Q: What surface does the binder cover on this target, a bacterial OmpR/PhoB-type domain-containing protein? The binder is a nanobody, and these are the sequences.

Target: MTKQEIKLLKYFVENEGRVIPRSELLEKIWGLPGHINTRAPDQFIRRLRKTFEPDPAQPKYFLTIRDAGYRFVSDTETS

Starting nanobody: QVQLVESGGGLVQAGGSLRLSCAASGSTFDDLNMGWYRQAPGKQRDFLAVIPDDDDPIYADSVKGRFTISRDNAKNTAYLQMNSLKVEDTAVYYCAAIGLYYDGDKYWGQGTQVTVSS

Here is the predicted structure of the unmutated complex.
């Protein structure tokens, strides 16, 4: 994993359960203005899914929350 | 504390090229995401590019394919190669540095003027 991917993973783990907007990820992880038109957060989520999801096409840990952002949950805390 | 010094700005004809440099000091360069922004008179500062230490760069759509960000960690320096310059690229160009940690400070250089004449 790259330093940037590790930074993203740490941020999600430290914010488990919270929906994190794309704009927040851009600002915190890349230091970009939150409104920049880039697919970088989405591409990095795809990389995390390829690494950690049993089936990246049906993610259980790194969830897309439509129109809101992304959310990390662990298996041990699902109910 | 990070200190950033830009250089390489100047006057260039449309269609020409310039290479900007940003020398960084005061922190471990490998821990910095390096970026370039620009600000035209009367406008807000616009993002151009950012390059993490060990990952692919990100570009604004307006400069993708024309501008290339790079870094030389041995020299603590980031670069912006600007090709196919247009009059609308005229601005003050700023280097930025952002720490690897998500609560790290953002640092700016003094800016270097780029003027593109038709």
């Amino acid at each position: 994993m790259t330093k940037q991917e590790i930074k993203l993973l740490k941020y999600f783990v430290e914010n488990e359960g919270r929906v994190i907007p794309r704009s927040e990820l851009l600002e915190k992880i890349w230091g970009l203005p939150g409104h920049i038109n880039t697919r970088a957060p989405d591409q990095f989520i795809r990389r995390l899914r390829k690494t950690f999801e049993p089936d990246p096409a049906q993610p259980k840990y790194f969830l897309t929350i439509r129109d809101a952002g992304y959310r990390f949950v662990s298996d041990t805390e699902t109910s | 504390q990070v200190q950033l010094v830009e250089s390489g700005g100047g006057l260039v004809q449309a269609g020409g090229s310039l290479r900007l440099s940003c020398a960084a000091s005061g922190s471990t360069f490998d821990d910095l995401n390096m970026g370039w922004y620009r600000q035209a008179p009367g406008k807000q500062r616009d993002f151009l590019a950012v390059i993490p230490d060990d990952d692919d760069p990100i570009y604004a759509d307006s400069v993708k394919g024309r501008f290339t960000i790079s870094r030389d960690n041995a020299k603590n320096t980031a670069y912006l190669q600007m090709n196919s310059l247009k009059v609308e690229d005229t601005a003050v160009y700023y280097c930025a540095a952002i720490g690897l940690y998500y609560d790290g400070d953002k640092y700016w250089g003094q800016g270097t003027q780029v003027t593109v004449s038709s």

A: It covers parts of several helices and a loop between them. The target offers charged K3, K7 and R47, polar T2 and Q4, and hydrophobic W30, L32, P33, I36 and F44. Numbering is sequential along each chain, without an antibody scheme. All structures and binding changes here are computed from modelled interfaces, not measured.

Q: What does D55->N/I58->L do to the nanobody?

A: It is predicted to bind more weakly than the starting design. In CDR2, D55 forms a salt bridge with target R47 and a hydrogen bond with T2, while I58 rests against target W30, L32 and A40. Losing the charge or reshaping the hydrophobic contact could each matter, but the variant has no dependable placement to inspect.

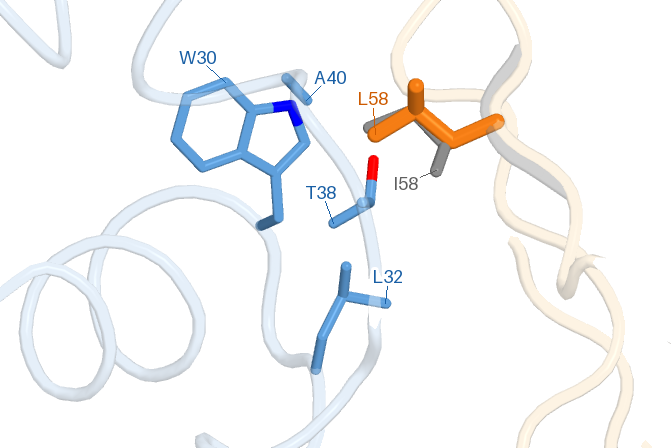
I58->L overlaid on the earlier complex near target W30, L32, T38 and A40, with the old side chain gray, the new orange and target residues blue. Here and below, any dashes link polar atoms that lie close in one sampled model; the text goes by what most predictions agree on, which may be fewer bonds.

Q: And L100->W/K106->S, in CDR3?

A: Weaker binding is predicted here too. L100 lies against target K3, and K106 hydrogen-bonds to the backbone of target G31. Tryptophan may be too bulky or serine too short, though the new arrangement is uncertain.

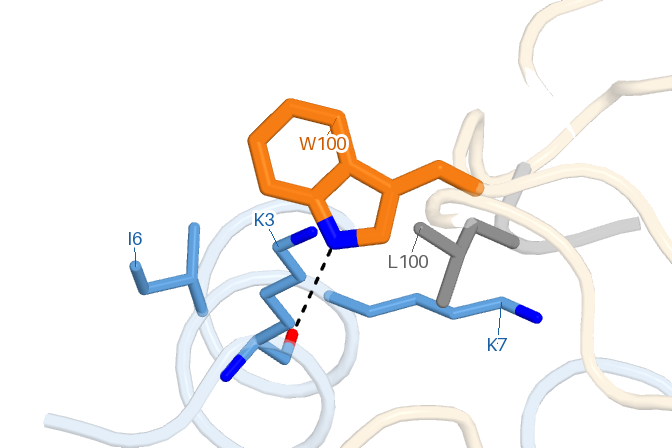
L100->W near target K3, I6 and K7.

Q: How does D56->Y/I98->L fare?

A: It is predicted to bind much more tightly and becomes the current lead. In CDR2, D56 only grazes target R47, whereas tyrosine lies against target A40 and F44 and hydrogen-bonds to Q43. Position 98 in CDR3 touches target G31 with either side chain. A ring with a polar tip plausibly suits that mixed patch, but neither substitution is tested alone.

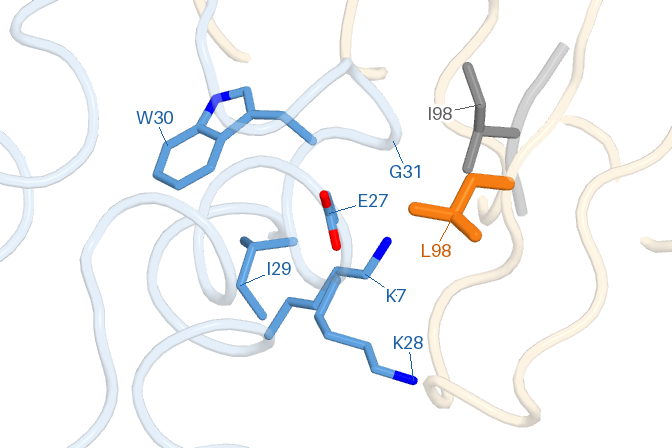
I98->L near target I29, W30 and G31.

Q: What about D55->G on that background?

A: The variant is predicted to bind much more weakly, with no reliable placement. Glycine removes a side chain that contacts target T2, Q4 and F44 and pairs with R47. This single substitution suggests that those contacts, or the loop shape aspartate supports, matter greatly.

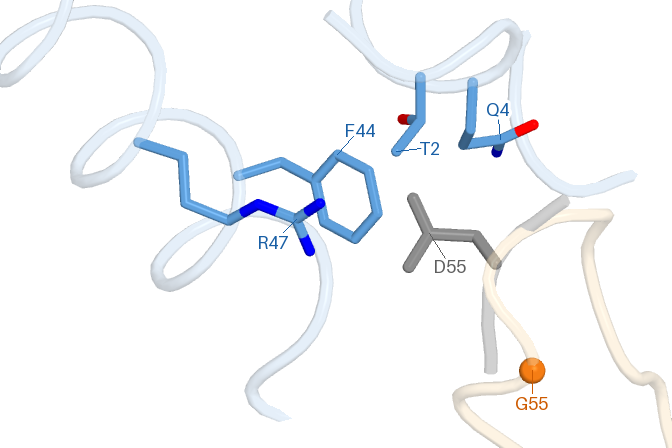
D55->G near target T2, Q4, F44 and R47.

Q: What happens with N33->E/L98->E?

A: Predicted binding is far weaker. N33 in CDR1 hydrogen-bonds to target Q4 and the I29 backbone, and L98 sits against target G31. Glutamate cannot donate hydrogen bonds as asparagine does, and either new charge could be costly to bury. The model offers no clear complex to check this against.

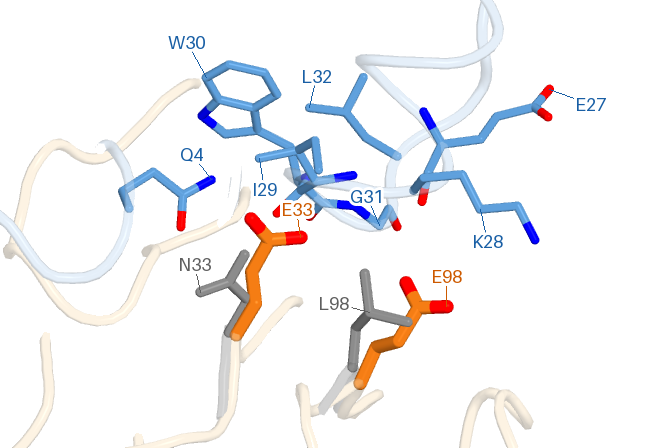
N33->E/L98->E overlaid on the earlier complex near target Q4, I29, W30 and G31.

Q: And D55->N/G99->T?

A: This pair is also expected to bind much more weakly, and its placement is unresolved. Asparagine gives up the salt bridge to target R47. Threonine adds a branched side chain where the CDR3 backbone hydrogen-bonds to target K7, so either change could be responsible.

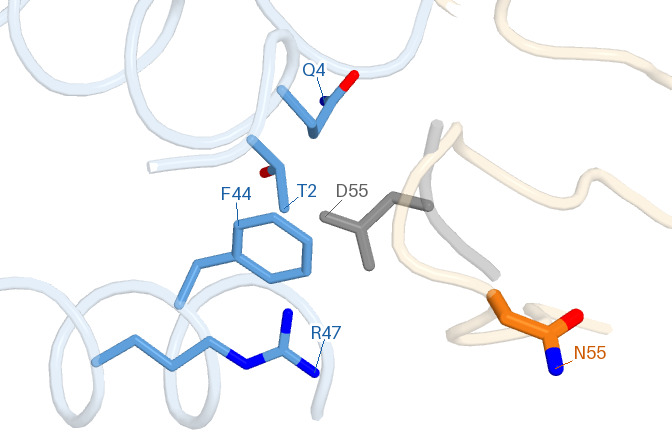
D55->N near target T2, Q4, F44 and R47.

Q: What does Y102->R do?

A: Predicted binding is about the same, and the current lead stays. Y102 in CDR3 leans on target K10 and Y11, while arginine finds no lasting partner. That contact appears dispensable, although binder L98 picks up target W30 and may compensate.

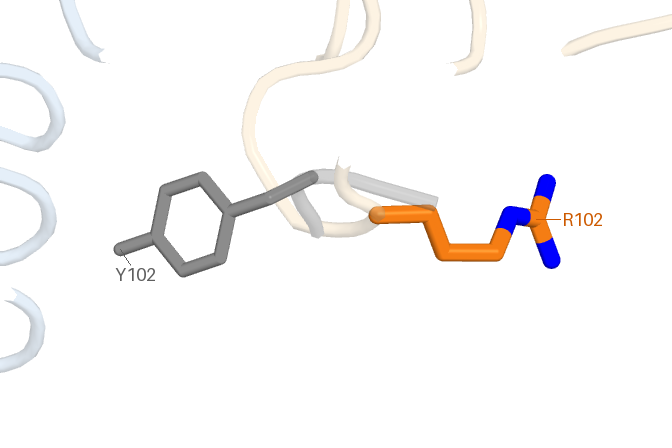
Y102->R with the old binder overlaid on the new complex, and no target residue close enough to be drawn.

Q: How about D30->W/D54->A?

A: The model predicts weaker binding. Tryptophan in CDR1 makes fuller contact with target K3 than D30 does. In CDR2, however, alanine keeps only the contact with target T2, losing D54's hydrogen bond to the K3 backbone. Binder D53 also loses its salt bridge to K3, and D55 its hold on T2, which may outweigh the added packing.

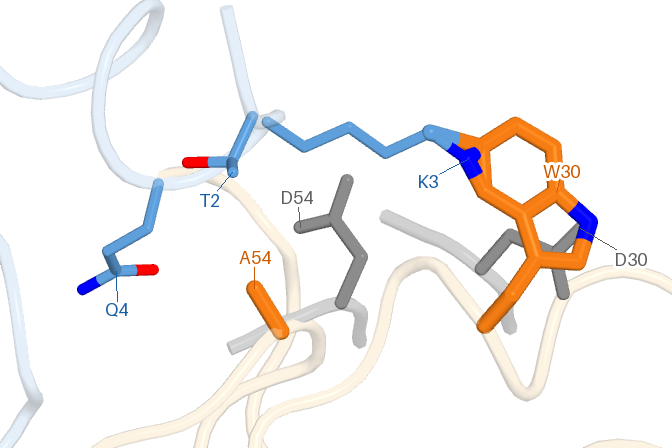
D30->W/D54->A near target T2, K3 and Q4.

Q: And D54->H alone?

A: It is predicted to bind far more weakly. Histidine scarcely reaches target T2 and drops the K3 contacts, and binder D53 again loses its salt bridge. A small acidic residue here seems to help seat its CDR2 neighbours as well.

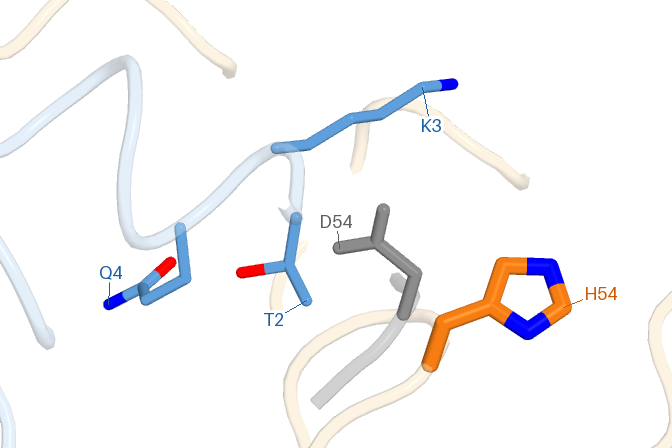
D54->H near target T2, K3 and Q4.

Q: What comes of D55->E/L100->I?

A: Binding is predicted to weaken. Glutamate keeps aspartate's contacts, including the bridge to target R47, but brings its charge close to target E5. Binder Y56 also loses target F44. These costs may exceed the gains at position 100, where isoleucine meets target K3 more fully and its backbone hydrogen-bonds to K7.

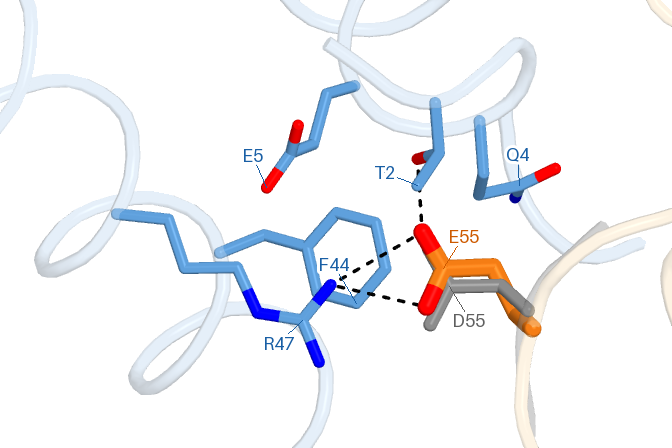
D55->E near target T2, Q4, E5, F44 and R47.

Q: What about D55->T/I58->T?

A: Much weaker binding is predicted, without a trustworthy complex. Threonine at 55 cannot form the salt bridge to target R47. At 58 it puts a smaller, more polar group where isoleucine meets target W30, L32, T38 and A40. Both losses are plausible causes.

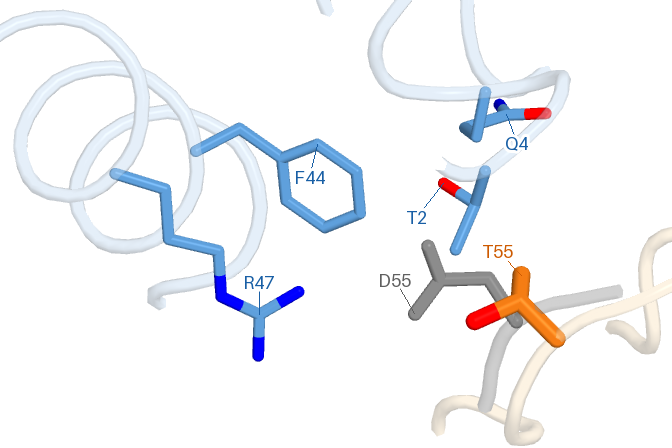
D55->T near target T2, Q4, F44 and R47.

Q: And D54->E/L98->F?

A: This variant is expected to bind far more weakly. Both side chains grow, one beside target T2 and K3 and the other against target G31. Crowding is a possible cause, but no settled arrangement emerges to show it.

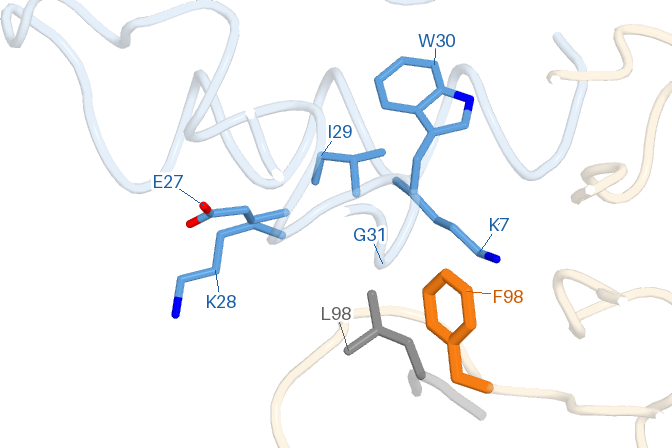
L98->F near target I29, W30 and G31.

Q: How does P52->L/G99->D compare?

A: It is predicted to bind more tightly and takes over as the current lead. P52 in CDR2 touches target Q4, while leucine reaches target W30 and F44, aromatic partners that suit a hydrophobic side chain. D99 only brushes target K7, losing glycine's backbone hydrogen bond. Nearby contacts shift too: binder D53 trades its salt bridge for a hydrogen bond to the target K3 backbone, and D54 now pairs with target R47. Leucine's packing is an appealing explanation, though it is not isolated.

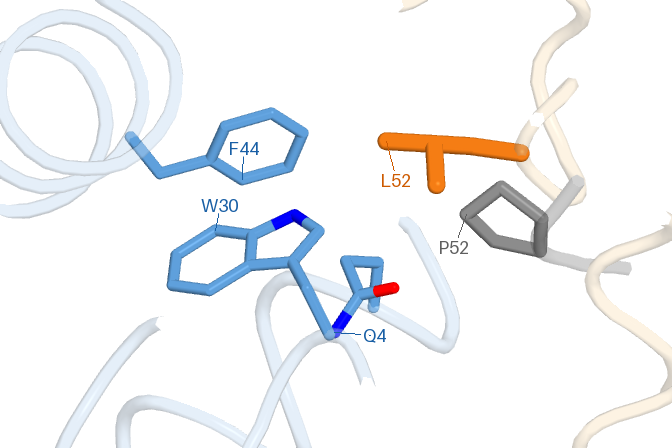
P52->L near target Q4, W30 and F44.

Q: What does D53->N/D54->S do from there?

A: The prediction is much weaker binding, with the placement in doubt. D53 holds target K3, and D54 touches target T2 and pairs with R47. Neutralizing both probably deprives this positively charged patch of its partners.

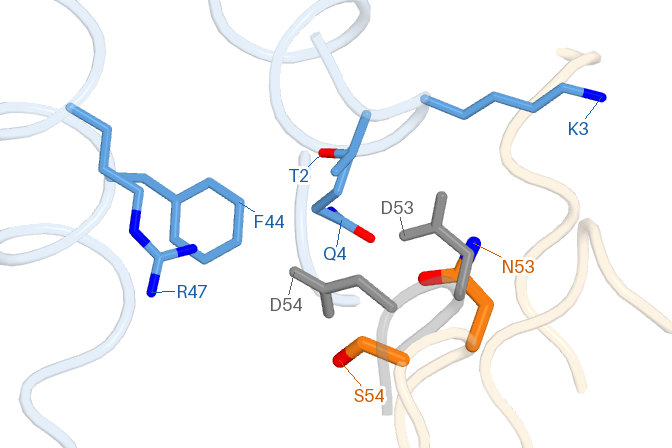
D53->N/D54->S near target T2, K3, Q4, F44 and R47.

Q: And D31->N?

A: Tighter binding is predicted, making this the current lead. In CDR1, asparagine keeps aspartate's packing against target K3 but loses its salt bridge, and binder D54 ends up close to the like charge of target E5. The contacts do not explain the gain.

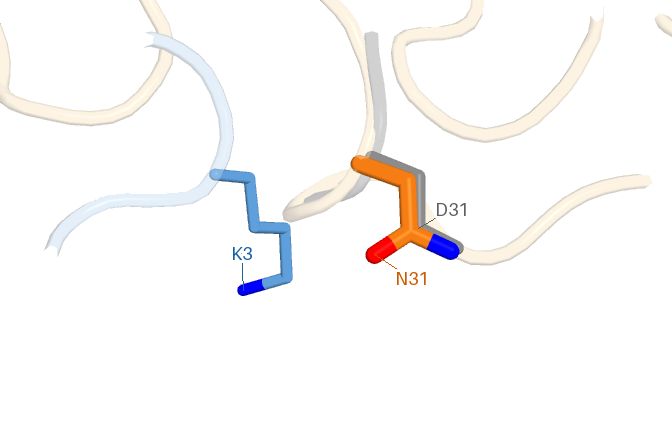
D31->N beside target K3.

Q: What about D30->Q/N33->M?

A: It is predicted to bind much more weakly. Position 30 hardly meets target K3 either way. Methionine trades N33's hydrogen bond to target Q4 for contact with target W30, which binder L98 then loses. That makes position 33 the likelier cause, and both variants that change it suggest a preference for asparagine.

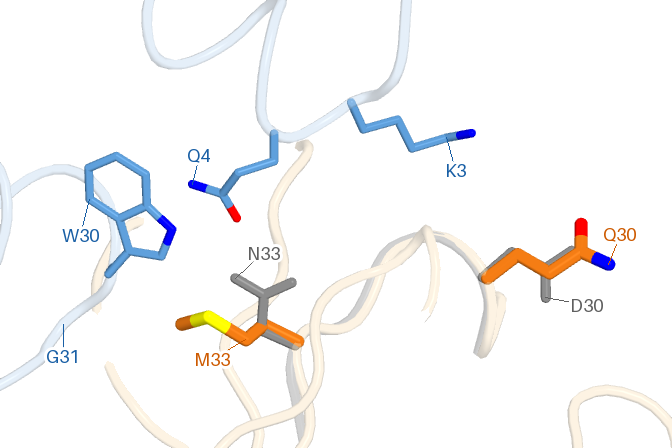
D30->Q/N33->M near target K3, Q4, W30 and G31.

Q: How does D53->G fare?

A: Predicted binding becomes far weaker. Glycine loses the packing on target K3 and the hydrogen bond to its backbone. Binder N31 gains a hydrogen bond to K3, apparently too little to replace that anchor, and a more flexible loop may add to the cost.

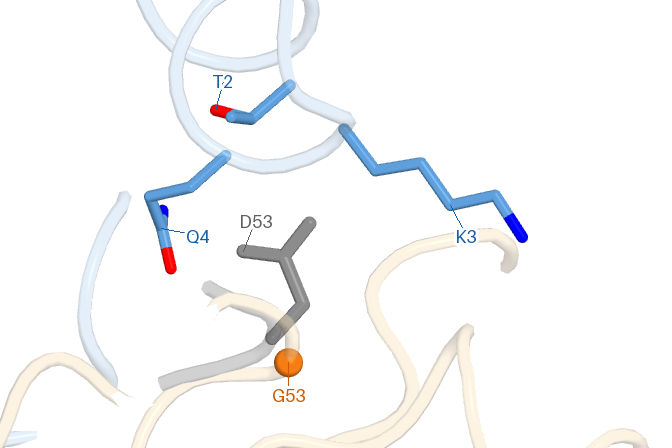
D53->G near target T2, K3 and Q4.

Q: And Y56->E/Y59->W?

A: The model expects much weaker binding. Glutamate takes up a salt bridge with target R47, but binder D54 loses its own, and tyrosine's contacts with target A40, Q43 and F44 vanish. Y59 in CDR2 only skims target N37, and tryptophan makes no stable contact. The lost ring at 56 is the more likely cause.

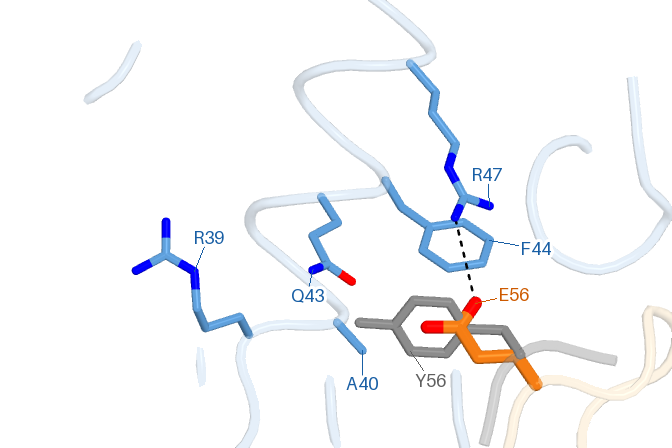
Y56->E near target A40, Q43, F44 and R47.

Q: What does L52->F/L98->I give?

A: The variant is predicted to bind more weakly. Phenylalanine keeps target W30 and F44 and adds Q4, while isoleucine at 98 touches target G31 in place of W30. The ring may fit less well, or the lost W30 contact may matter; the pair cannot separate these.

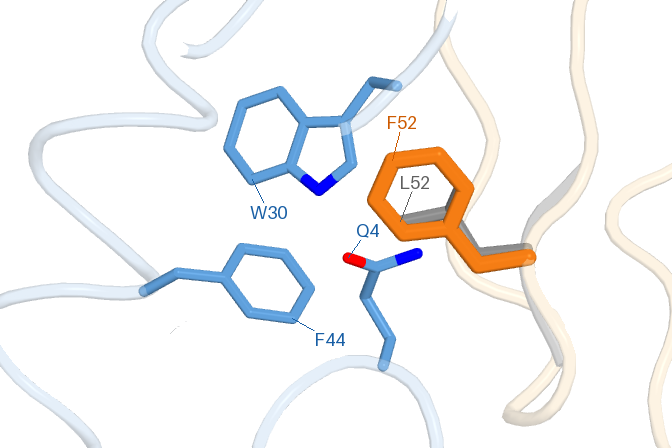
L52->F near target Q4, W30 and F44.

Q: Which design comes out best overall?

A: The one carrying D31->N/P52->L/D56->Y/I98->L/G99->D. It is predicted to bind much more tightly than the start, and its modelled interface is well defined.

Its sequence: QVQLVESGGGLVQAGGSLRLSCAASGSTFDNLNMGWYRQAPGKQRDFLAVILDDDYPIYADSVKGRFTISRDNAKNTAYLQMNSLKVEDTAVYYCAALDLYYDGDKYWGQGTQVTVSS

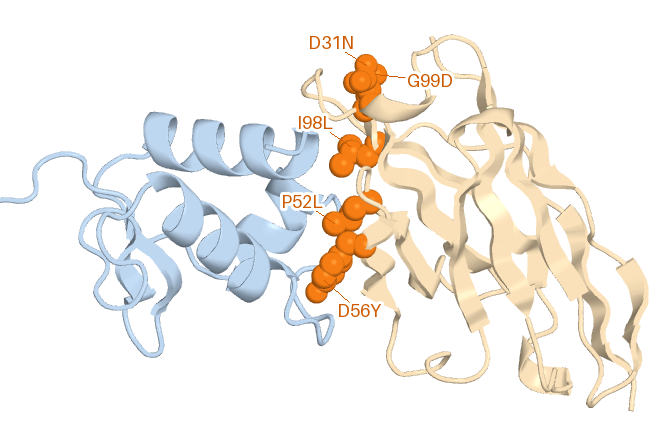
The whole final complex, with the target pale blue, the binder pale orange and side chains that differ from the start as orange spheres.

Q: So what does this target want from a binder?

A: The predictions favor hydrophobic cover beside small polar anchors. Binder L52 and L98 meet target W30, and Y56 spans target A40, Q43 and F44, although these three arrive in paired substitutions. Binder I58, V50 and framework F47 cover target L32, with F47 extending to P33 and I36.

On the polar side, they favor binder D53 against target K3, D54 against target T2 and R47, and N33 hydrogen-bonded to target Q4. Aspartate also fares best at binder position 55 wherever it is varied, though it has no steady contact in the final model. Neutral asparagine is preferred at 31, and 102 tolerates arginine.

The changes to avoid, by these predictions, are stripping or enlarging the aspartates at 53 to 55 and probably replacing N33 or putting an acid at 56 or 98. A salt bridge alone is no guarantee of tighter predicted binding.